# A nanobody against a bacterial SnoaL-like polyketide cyclase

This site on a bacterial SnoaL-like polyketide cyclase sets acidic side chains among aromatic and aliphatic ones, across both helices and loops. A binder has to cover the greasy surface without stripping water from a carboxylate and leaving it unpartnered. All structures and outcomes here are computed, and no binding has been measured.

Target sequence: MSAFQNATEFFHACESGRGWEACRGFAEHDAGFDSQATALTDISTLEAYTHWMHDIIHGPLSGSQYELNEATYDNENNTAIFFGTFFGVHSGEGGPIAPTGKKCASHYVYVMRLSDEGKITHMTKIWNDGWALAELGWV

Starting nanobody: DVQLQASGGGSVQAGGSLRLSCVASQNLSSFFSVGWYRQVPGSQRERVALIGGSYTEYAGSVEGRFTISRDNAKNSIYLQMNNLKPEDSAVYYCRAFFVEEYWGQGTQVTVSS

A model of the two together, with the target as the first chain:
């Protein structure tokens, strides 16, 4: 499986909320994570991020969907870039407030660095969390 | 507004154990990132342990010795501190975070050799 195919499989497993066990085969065990989005500033590992996605999809935003809008791979730098849209619906418990039924359509970008063996070593998320959280009424 | 109250600090000999508790004034959903930080005078606060909904992270210096847990029914966060060393001496603060951060009052931990 190519590095790009490996990264694409990770993207779908992560965005489906399948958690780290479904994602770990595509990544280094100690893969890093970062984002400038305020909601994600405490998360520093890819594993922790996949748990965060699992928790939000199976809790407050249950019934949400996603779309992969664009994907590309930079062979020179072993880097995959994914532009996606998350269609959130606040239908579940576990959020900052009781369920409201509000929806959001939130753009994001994943930048994934891969090893020569095709495993993810780091992911950066570019995300306007302020927009998404406001649409959901969480802020 | 979330208010946090930390307790459980004290003096202990090296090798001993302490359990810190932090009670929140309201229910903290599992979506909040909650954790313990410590500070020695003249230094910046450093993260000791973090617990999210279904994940934990520890500073390397405490891994294997400290365990963070949360009891959402009691609005409480705990830090079990085993095999304490003099370098663990610090003021310990609990923190809760979702978009904004909230800090508890510190509780002093002193470990004598």
């Amino acid at each position: 499986m190519s590095a790009f195919q490996n990264a694409t499989e990770f993207f779908h497993a992560c965005e489906s909320g399948r958690g780290w066990e479904a994602c770990r085969g595509f990544a280094e065990h100690d893969a890093g994570f970062d984002s400038q989005a305020t909601a994600l500033t405490d998360i520093s590992t890819l594993e922790a991020y996949t748990h965060w996605m699992h928790d939000i999809i199976h809790g407050p935003l249950s019934g949400s969907q996603y779309e992969l809008n664009e994907a590309t791979y930079d062979n020179e730098n072993n880097t995959a870039i994914f532009f996606g849209t998350f269609f959130g619906v606040h239908s579940g418990e576990g959020g900052p407030i009781a369920p409201t039924g509000k929806k959001c359509a939130s753009h994001y970008v994943y930048v994934m660095r891969l090893s020569d063996e095709g495993k993810i070593t780091h992911m950066t998320k570019i995300w306007n969390d302020g927009w998404a959280l406001a649409e959901l009424g969480w802020v | 507004d979330v208010q946090l109250q930390a307790s459980g600090g004290g003096s202990v000999q090296a090798g001993g154990s302490l359990r810190l508790s932090c009670v929140a004034s309201q229910n903290l959903s599992s979506f909040f990132s909650v954790g313990w930080y410590r500070q020695v005078p003249g230094s910046q606060r450093e993260r000791v342990a973090l617990i999210g909904g279904s994940y934990t992270e520890y500073a390397g210096s405490v891994e294997g010795r400290f365990t963070i847990s949360r009891d959402n029914a009691k609005n409480s966060i705990y830090l079990q501190m085993n095999n304490l060393k003099p370098e663990d001496s610090a003021v310990y603060y609990c923190r809760a975070f979702f978009v904004e951060e909230y800090w508890g009052q510190g509780t002093q931990v002193t470990v004598s050799s």

Numbering runs sequentially along each chain and follows no antibody scheme. Each trial applies its swaps to the incumbent, the best design so far.

## The starting contacts of the CDR loops

Trial 1, S29D+F31N+F98W, ranks far worse and yields no reliable pose. In the starting design, binder S29 hydrogen bonds to the backbone of target G95, F31 lies against target W52, I56 and W138, and F98 covers target P96 and W138. A polar asparagine plausibly suits that greasy patch poorly, but the swaps cannot be separated.

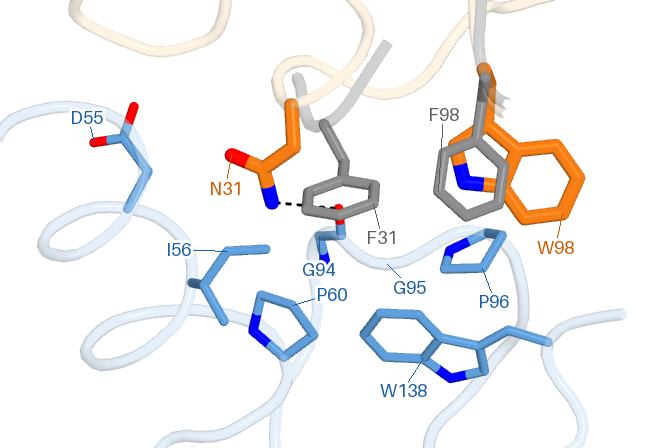
F31N and F98W near target I56, P96 and W138, with old side chains gray, new ones orange and target residues blue. These views use one predicted model apiece and draw its polar contacts as dashes; some don't hold up in repeat predictions, and the text doesn't count them.

With S30W+R95S, trial 2 also ranks far worse, and no dependable complex forms. Binder S30 only grazes target G94, whereas R95 in CDR3 makes a salt bridge to target D42. Removing that countercharge is a likely cost, though the bulky tryptophan may contribute.

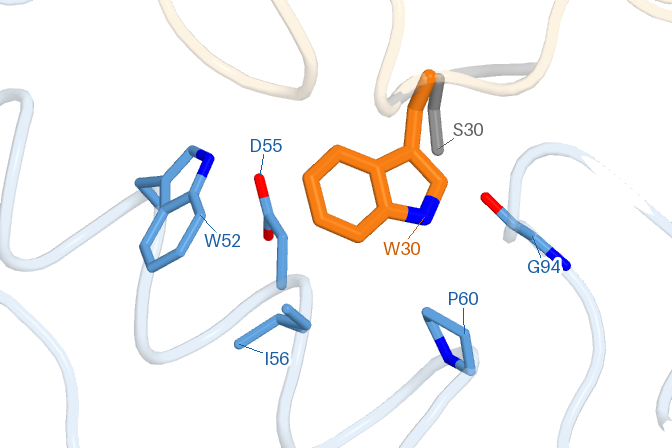
S30W with target W52, D55, I56, P60 and G94.

The modelled interface deteriorates sharply in trial 3, S33Y+G53N+S54A, leaving the pose uncertain. Binder S33 ordinarily hydrogen bonds to target D42 and S54 to target D55, which G53 just brushes. Both small hydroxyl side chains go at once, and tyrosine may be too large for the space beside the aspartate.

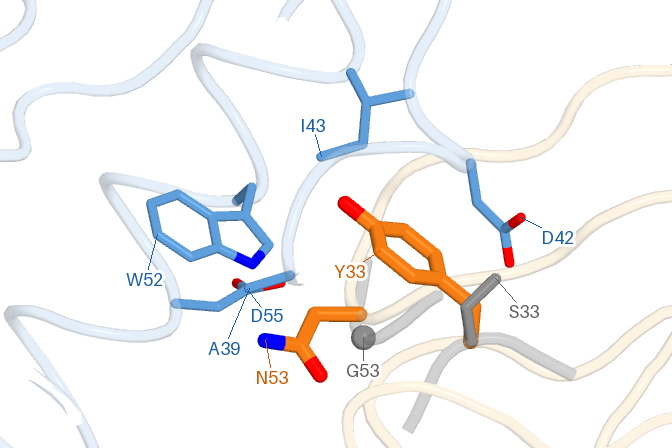
S33Y and G53N laid onto the earlier pose, near target D42, W52 and D55.

Trial 4 tries S54N+F97Y and ranks far worse, again without a trustworthy pose. Binder S54 engages target D55 through both side chain and backbone, and F97 rests on target T38. The swaps look mild, since asparagine still donates hydrogen bonds and tyrosine keeps the ring, so the old contacts do not explain so large a drop.

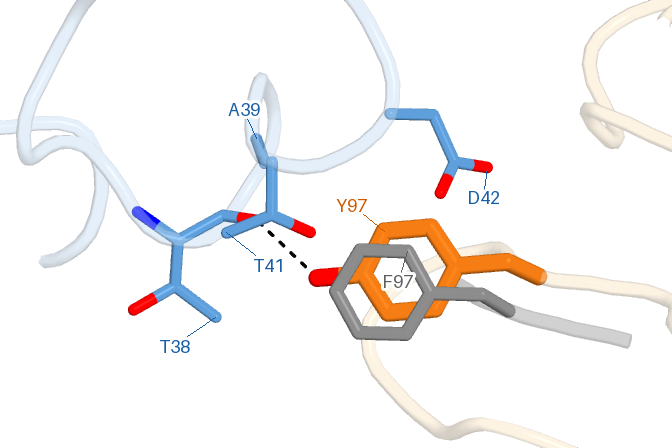
F97Y with target T38, A39, T41 and D42.

L50D+S54T+F98I, in trial 5, ranks far worse too, with no settled placement. Binder L50 sits against target D42, where another carboxylate would be expected to repel. Threonine adds a branch beside target D55, and isoleucine removes the ring from target P96 and W138. Any of these could matter, and the starting design remains the incumbent.

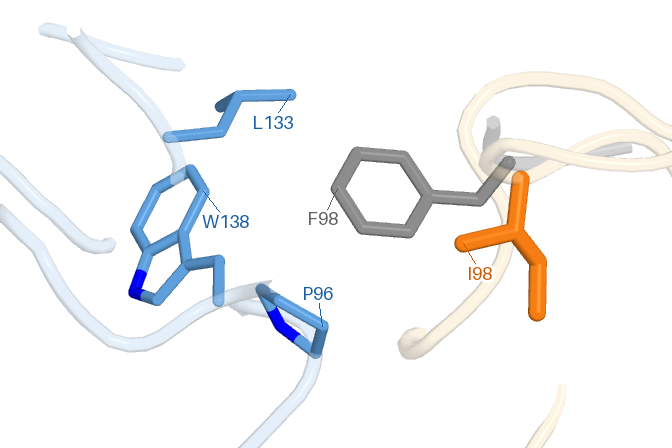
F98I laid onto the earlier pose, near target P96, L133 and W138.

## The helix face and the patch around target P96 and L133

In trial 6, G52M+V99L, the modelled interface improves greatly. Binder G52 in CDR2 has no stable contact, but methionine reaches target I43, A48 and W52. In CDR3, valine touches target V139, while the longer leucine lies on target A39 and L133.

The pose moves as well. Binder S30 gains target P96, Y55 gains target E47 and F97 gains target T41, while F31 leaves its hydrophobic patch. Added nonpolar burial probably drives the gain, though neither swap is tested alone. Both carry forward.

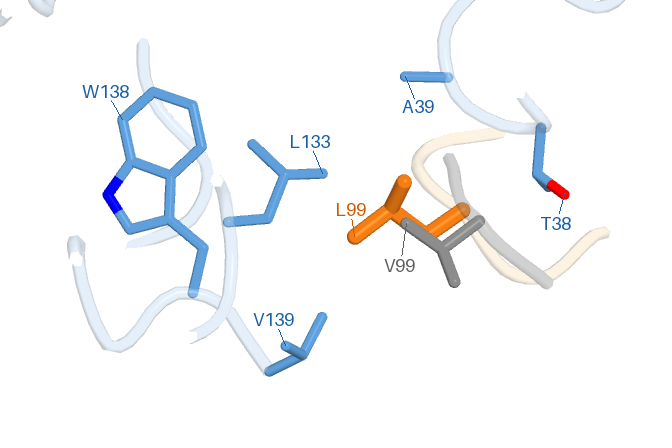
V99L with target T38, A39, L133, W138 and V139.

Trial 7, S30I+G53K, ranks about level with this incumbent. Binder S30 contacts target P96 and hydrogen bonds to its backbone, whereas isoleucine only skims target G94 and G95. Binder K53 lies against target D55, which glycine hardly reaches, but R47 loses its salt bridge to target D42 and S54 its backbone bond to target D55. Gains and losses seem to cancel, and neither swap is kept.

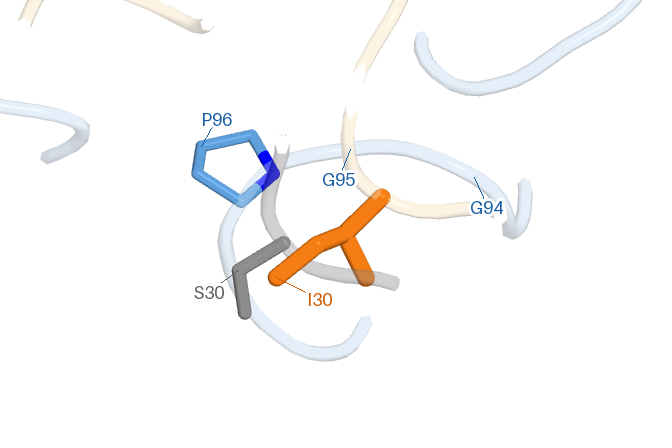
S30I beside target G94, G95 and P96.

F31L+F98W ranks better in trial 8. Binder F31 has no steady partner in the shifted pose, and leucine settles on target G95, P96 and W138. At binder position 98, the ring moves from target P96 and W138 to A39 and L133. Binder S30 now hydrogen bonds to the backbone of target G94, while framework R47 loses its bonds to target D42.

The pair becomes part of the incumbent. F98W also appears in trial 1, so its value may depend on its neighbours and the pose.

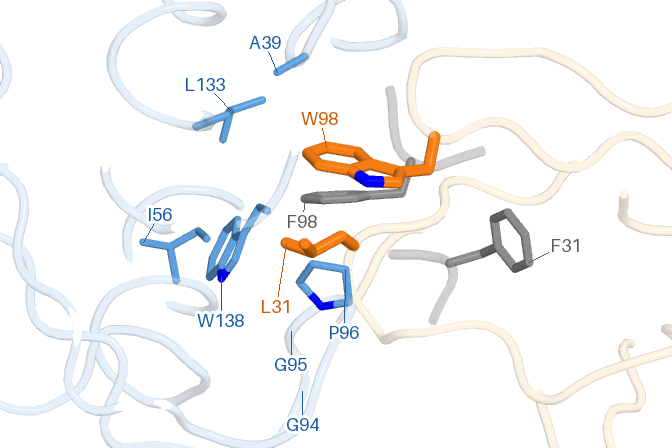
F31L and F98W with target A39, G95, P96, L133 and W138.

## The surroundings of target D42, H51 and D55

Trial 9, L50F+Y55R+W98I, ranks far worse and gives no credible pose. In the incumbent, binder L50 is at the edge of target D42, Y55 lies along target E47, A48 and H51, and W98 covers target A39 and L133. Losing both broad aromatic faces is a plausible cause, as is crowding by the new phenylalanine.

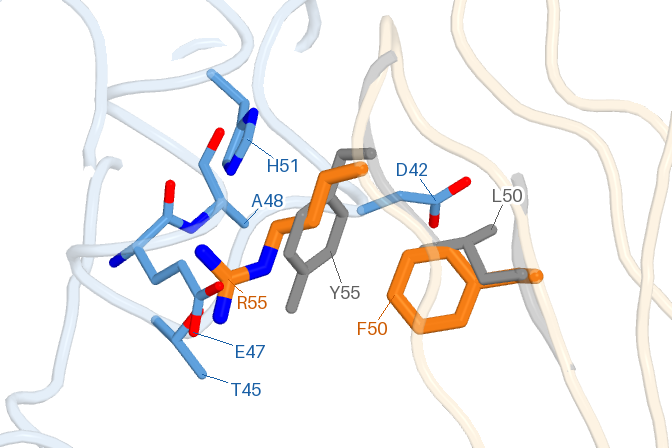
Y55R and L50F laid onto the earlier pose, near target D42, E47, A48 and H51.

The ranking hardly moves for S33N+M52I in trial 10. Binder N33 keeps the serine's hydrogen bond to target D42, and I52 touches target D42 where methionine touches I43. Binder S30 loses its backbone bond to target G94, and S54 its bond to target H51. A small donor and a nonpolar side chain appear adequate at the swapped positions, but the incumbent stays.

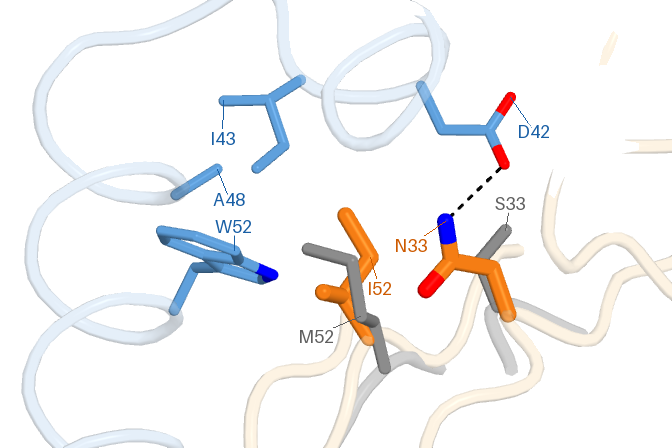
M52I and S33N with target D42, I43, A48 and W52.

Trial 11 combines S30I+L31F+F97G and ranks about the same. Binder I30 keeps the serine's backbone bond to target G94 and adds packing on target D55, I56 and P60. Binder F31 holds the leucine's contacts with target P96 and W138 and extends to W52, I56 and P60. Glycine, however, gives up the phenylalanine's contact with target T41, and binder S33 loses its bond to target D42. These losses may offset what CDR1 gains, and nothing is carried forward.

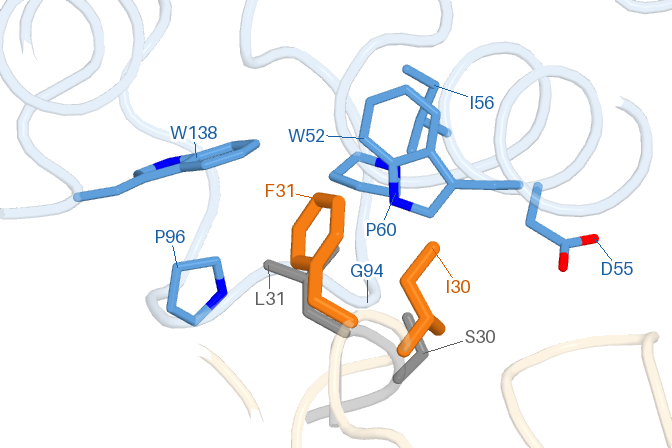
L31F and S30I with target W52, I56, P60, G94, P96 and W138.

The modelled interface deteriorates with S30G+Y55S in trial 12. Binder G30 loses the serine's hydrogen bonds to target G94, and S55 scarcely reaches target A48 and H51, which tyrosine covers along with E47. Both side chains shrink, and new contacts from binder L50 and M52 to target D42 apparently do not compensate.

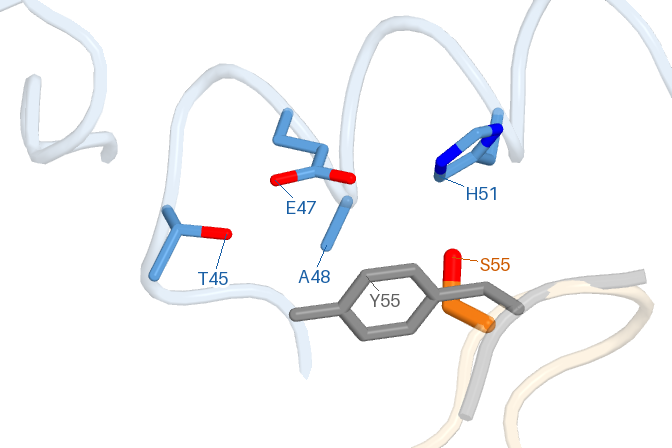
Y55S with target T45, E47, A48 and H51.

Trial 13, S54G+L99V, ranks worse as well. Glycine gives up the hydrogen bonds from binder S54 to target H51 and D55. Valine returns to target V139, leaving the T38, A39 and L133 surface that leucine covers. This agrees with trial 6 in suggesting that leucine's reach helps, although the serine's removal clouds the comparison.

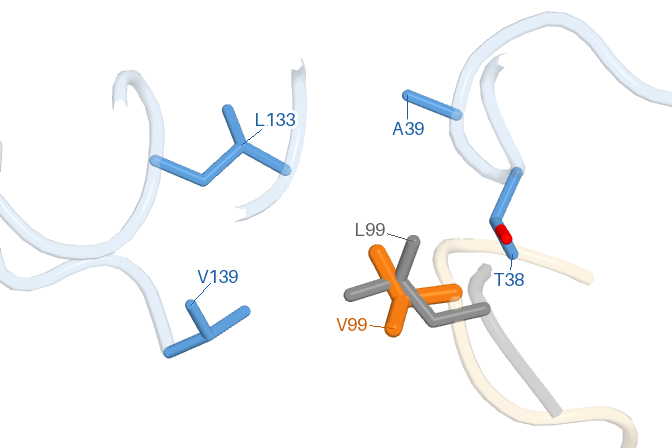
L99V with target T38, A39, L133 and V139.

S30I+V34L+G53K ranks better in trial 14 and becomes the incumbent. Binder I30 retains the backbone bond to target G94 and adds contact with target D55 and P60. Binder K53 lies against target D55, a suitable neighbour by charge, although no salt bridge appears. Binder M52 spreads onto target A48, H51 and W52, while S54 loses its hydrogen bonds to the target.

Neither valine nor leucine at binder position 34 has a steady target contact. Since S30I+G53K makes no difference in trial 7, the gain may depend on an indirect effect of V34L, on the L31 and W98 acquired since, or on both.

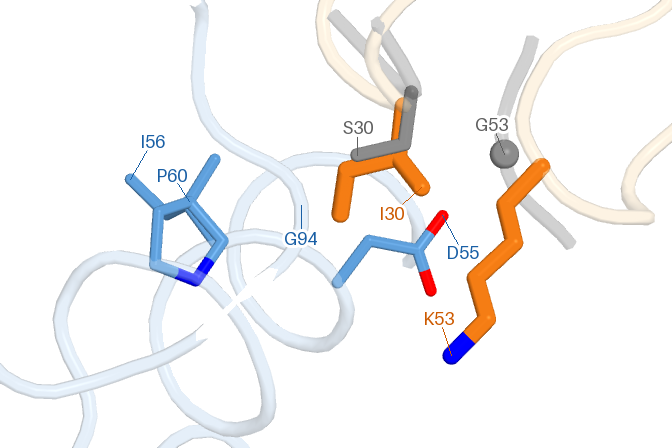
S30I and G53K with target D55, I56, P60 and G94.

Trial 15, L50K+Y55E, ranks far worse. Binder K50 gains a hydrogen bond to the backbone of target D42, which leucine only brushes. Glutamate, replacing the tyrosine that spans target E47, A48 and H51, still touches H51 but brings a like charge close to E47. Binder M52 also loses target I43, A48 and H51. Repulsion and lost packing probably outweigh the new bond.

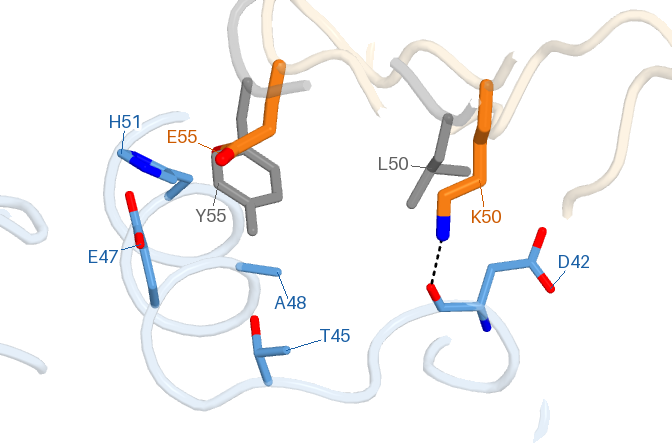
Y55E and L50K with target D42, T45, E47, A48 and H51.

With S29T+W98Y, the modelled interface deteriorates in trial 16. Binder T29 touches target G95 just as serine does. Binder W98 by now covers target P96, L133 and W138, and the smaller tyrosine makes only glancing contact with them. The contacts point to the ring as the likelier cause, though it is not changed alone.

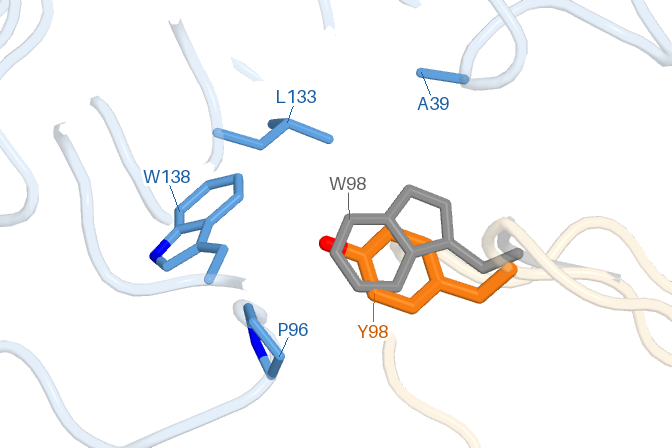
W98Y with target A39, P96, L133 and W138.

## The complete interface

The best design is that of trial 14, which ranks far better than the start and has a confidently predicted interface. It carries S30I+F31L+V34L+G52M+G53K+F98W+V99L.

Final nanobody: DVQLQASGGGSVQAGGSLRLSCVASQNLSILFSLGWYRQVPGSQRERVALIMKSYTEYAGSVEGRFTISRDNAKNSIYLQMNNLKPEDSAVYYCRAFWLEEYWGQGTQVTVSS

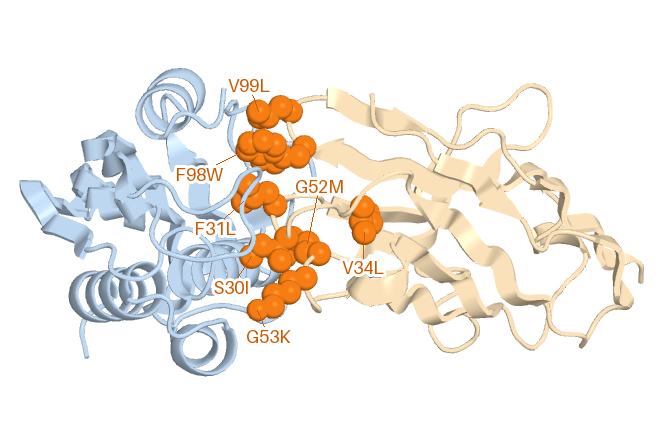
The final complex, with the target pale blue, the binder pale orange and side chains that differ from the start as orange spheres.

## What the target wants

The predictions favor broad nonpolar coverage around a polar anchor, with the caution that every trial changes several residues. On the helix face, they favor a nonpolar side chain at binder position 52, methionine or isoleucine, and tyrosine at 55 over target E47, A48 and H51. The patch formed by target P96, L133 and W138 takes tryptophan at binder position 98, supported by leucine at 31, while leucine at 99 extends to target T38 and A39. Binder I30 and K53 fit beside target D55, but accompany a gain only alongside L31, L34 and W98.

The anchor is target D42, met by binder R95 and a small hydrogen bond donor at 33. Binder L50 and S54 are worth keeping, since every trial replacing either ranks lower, though their final contacts do not explain why. The predictions argue against acidic side chains facing target D42 or E47, against shrinking the binder's side chains at 55, 98 or 99, and against giving up hydrophobic packing for an extra hydrogen bond.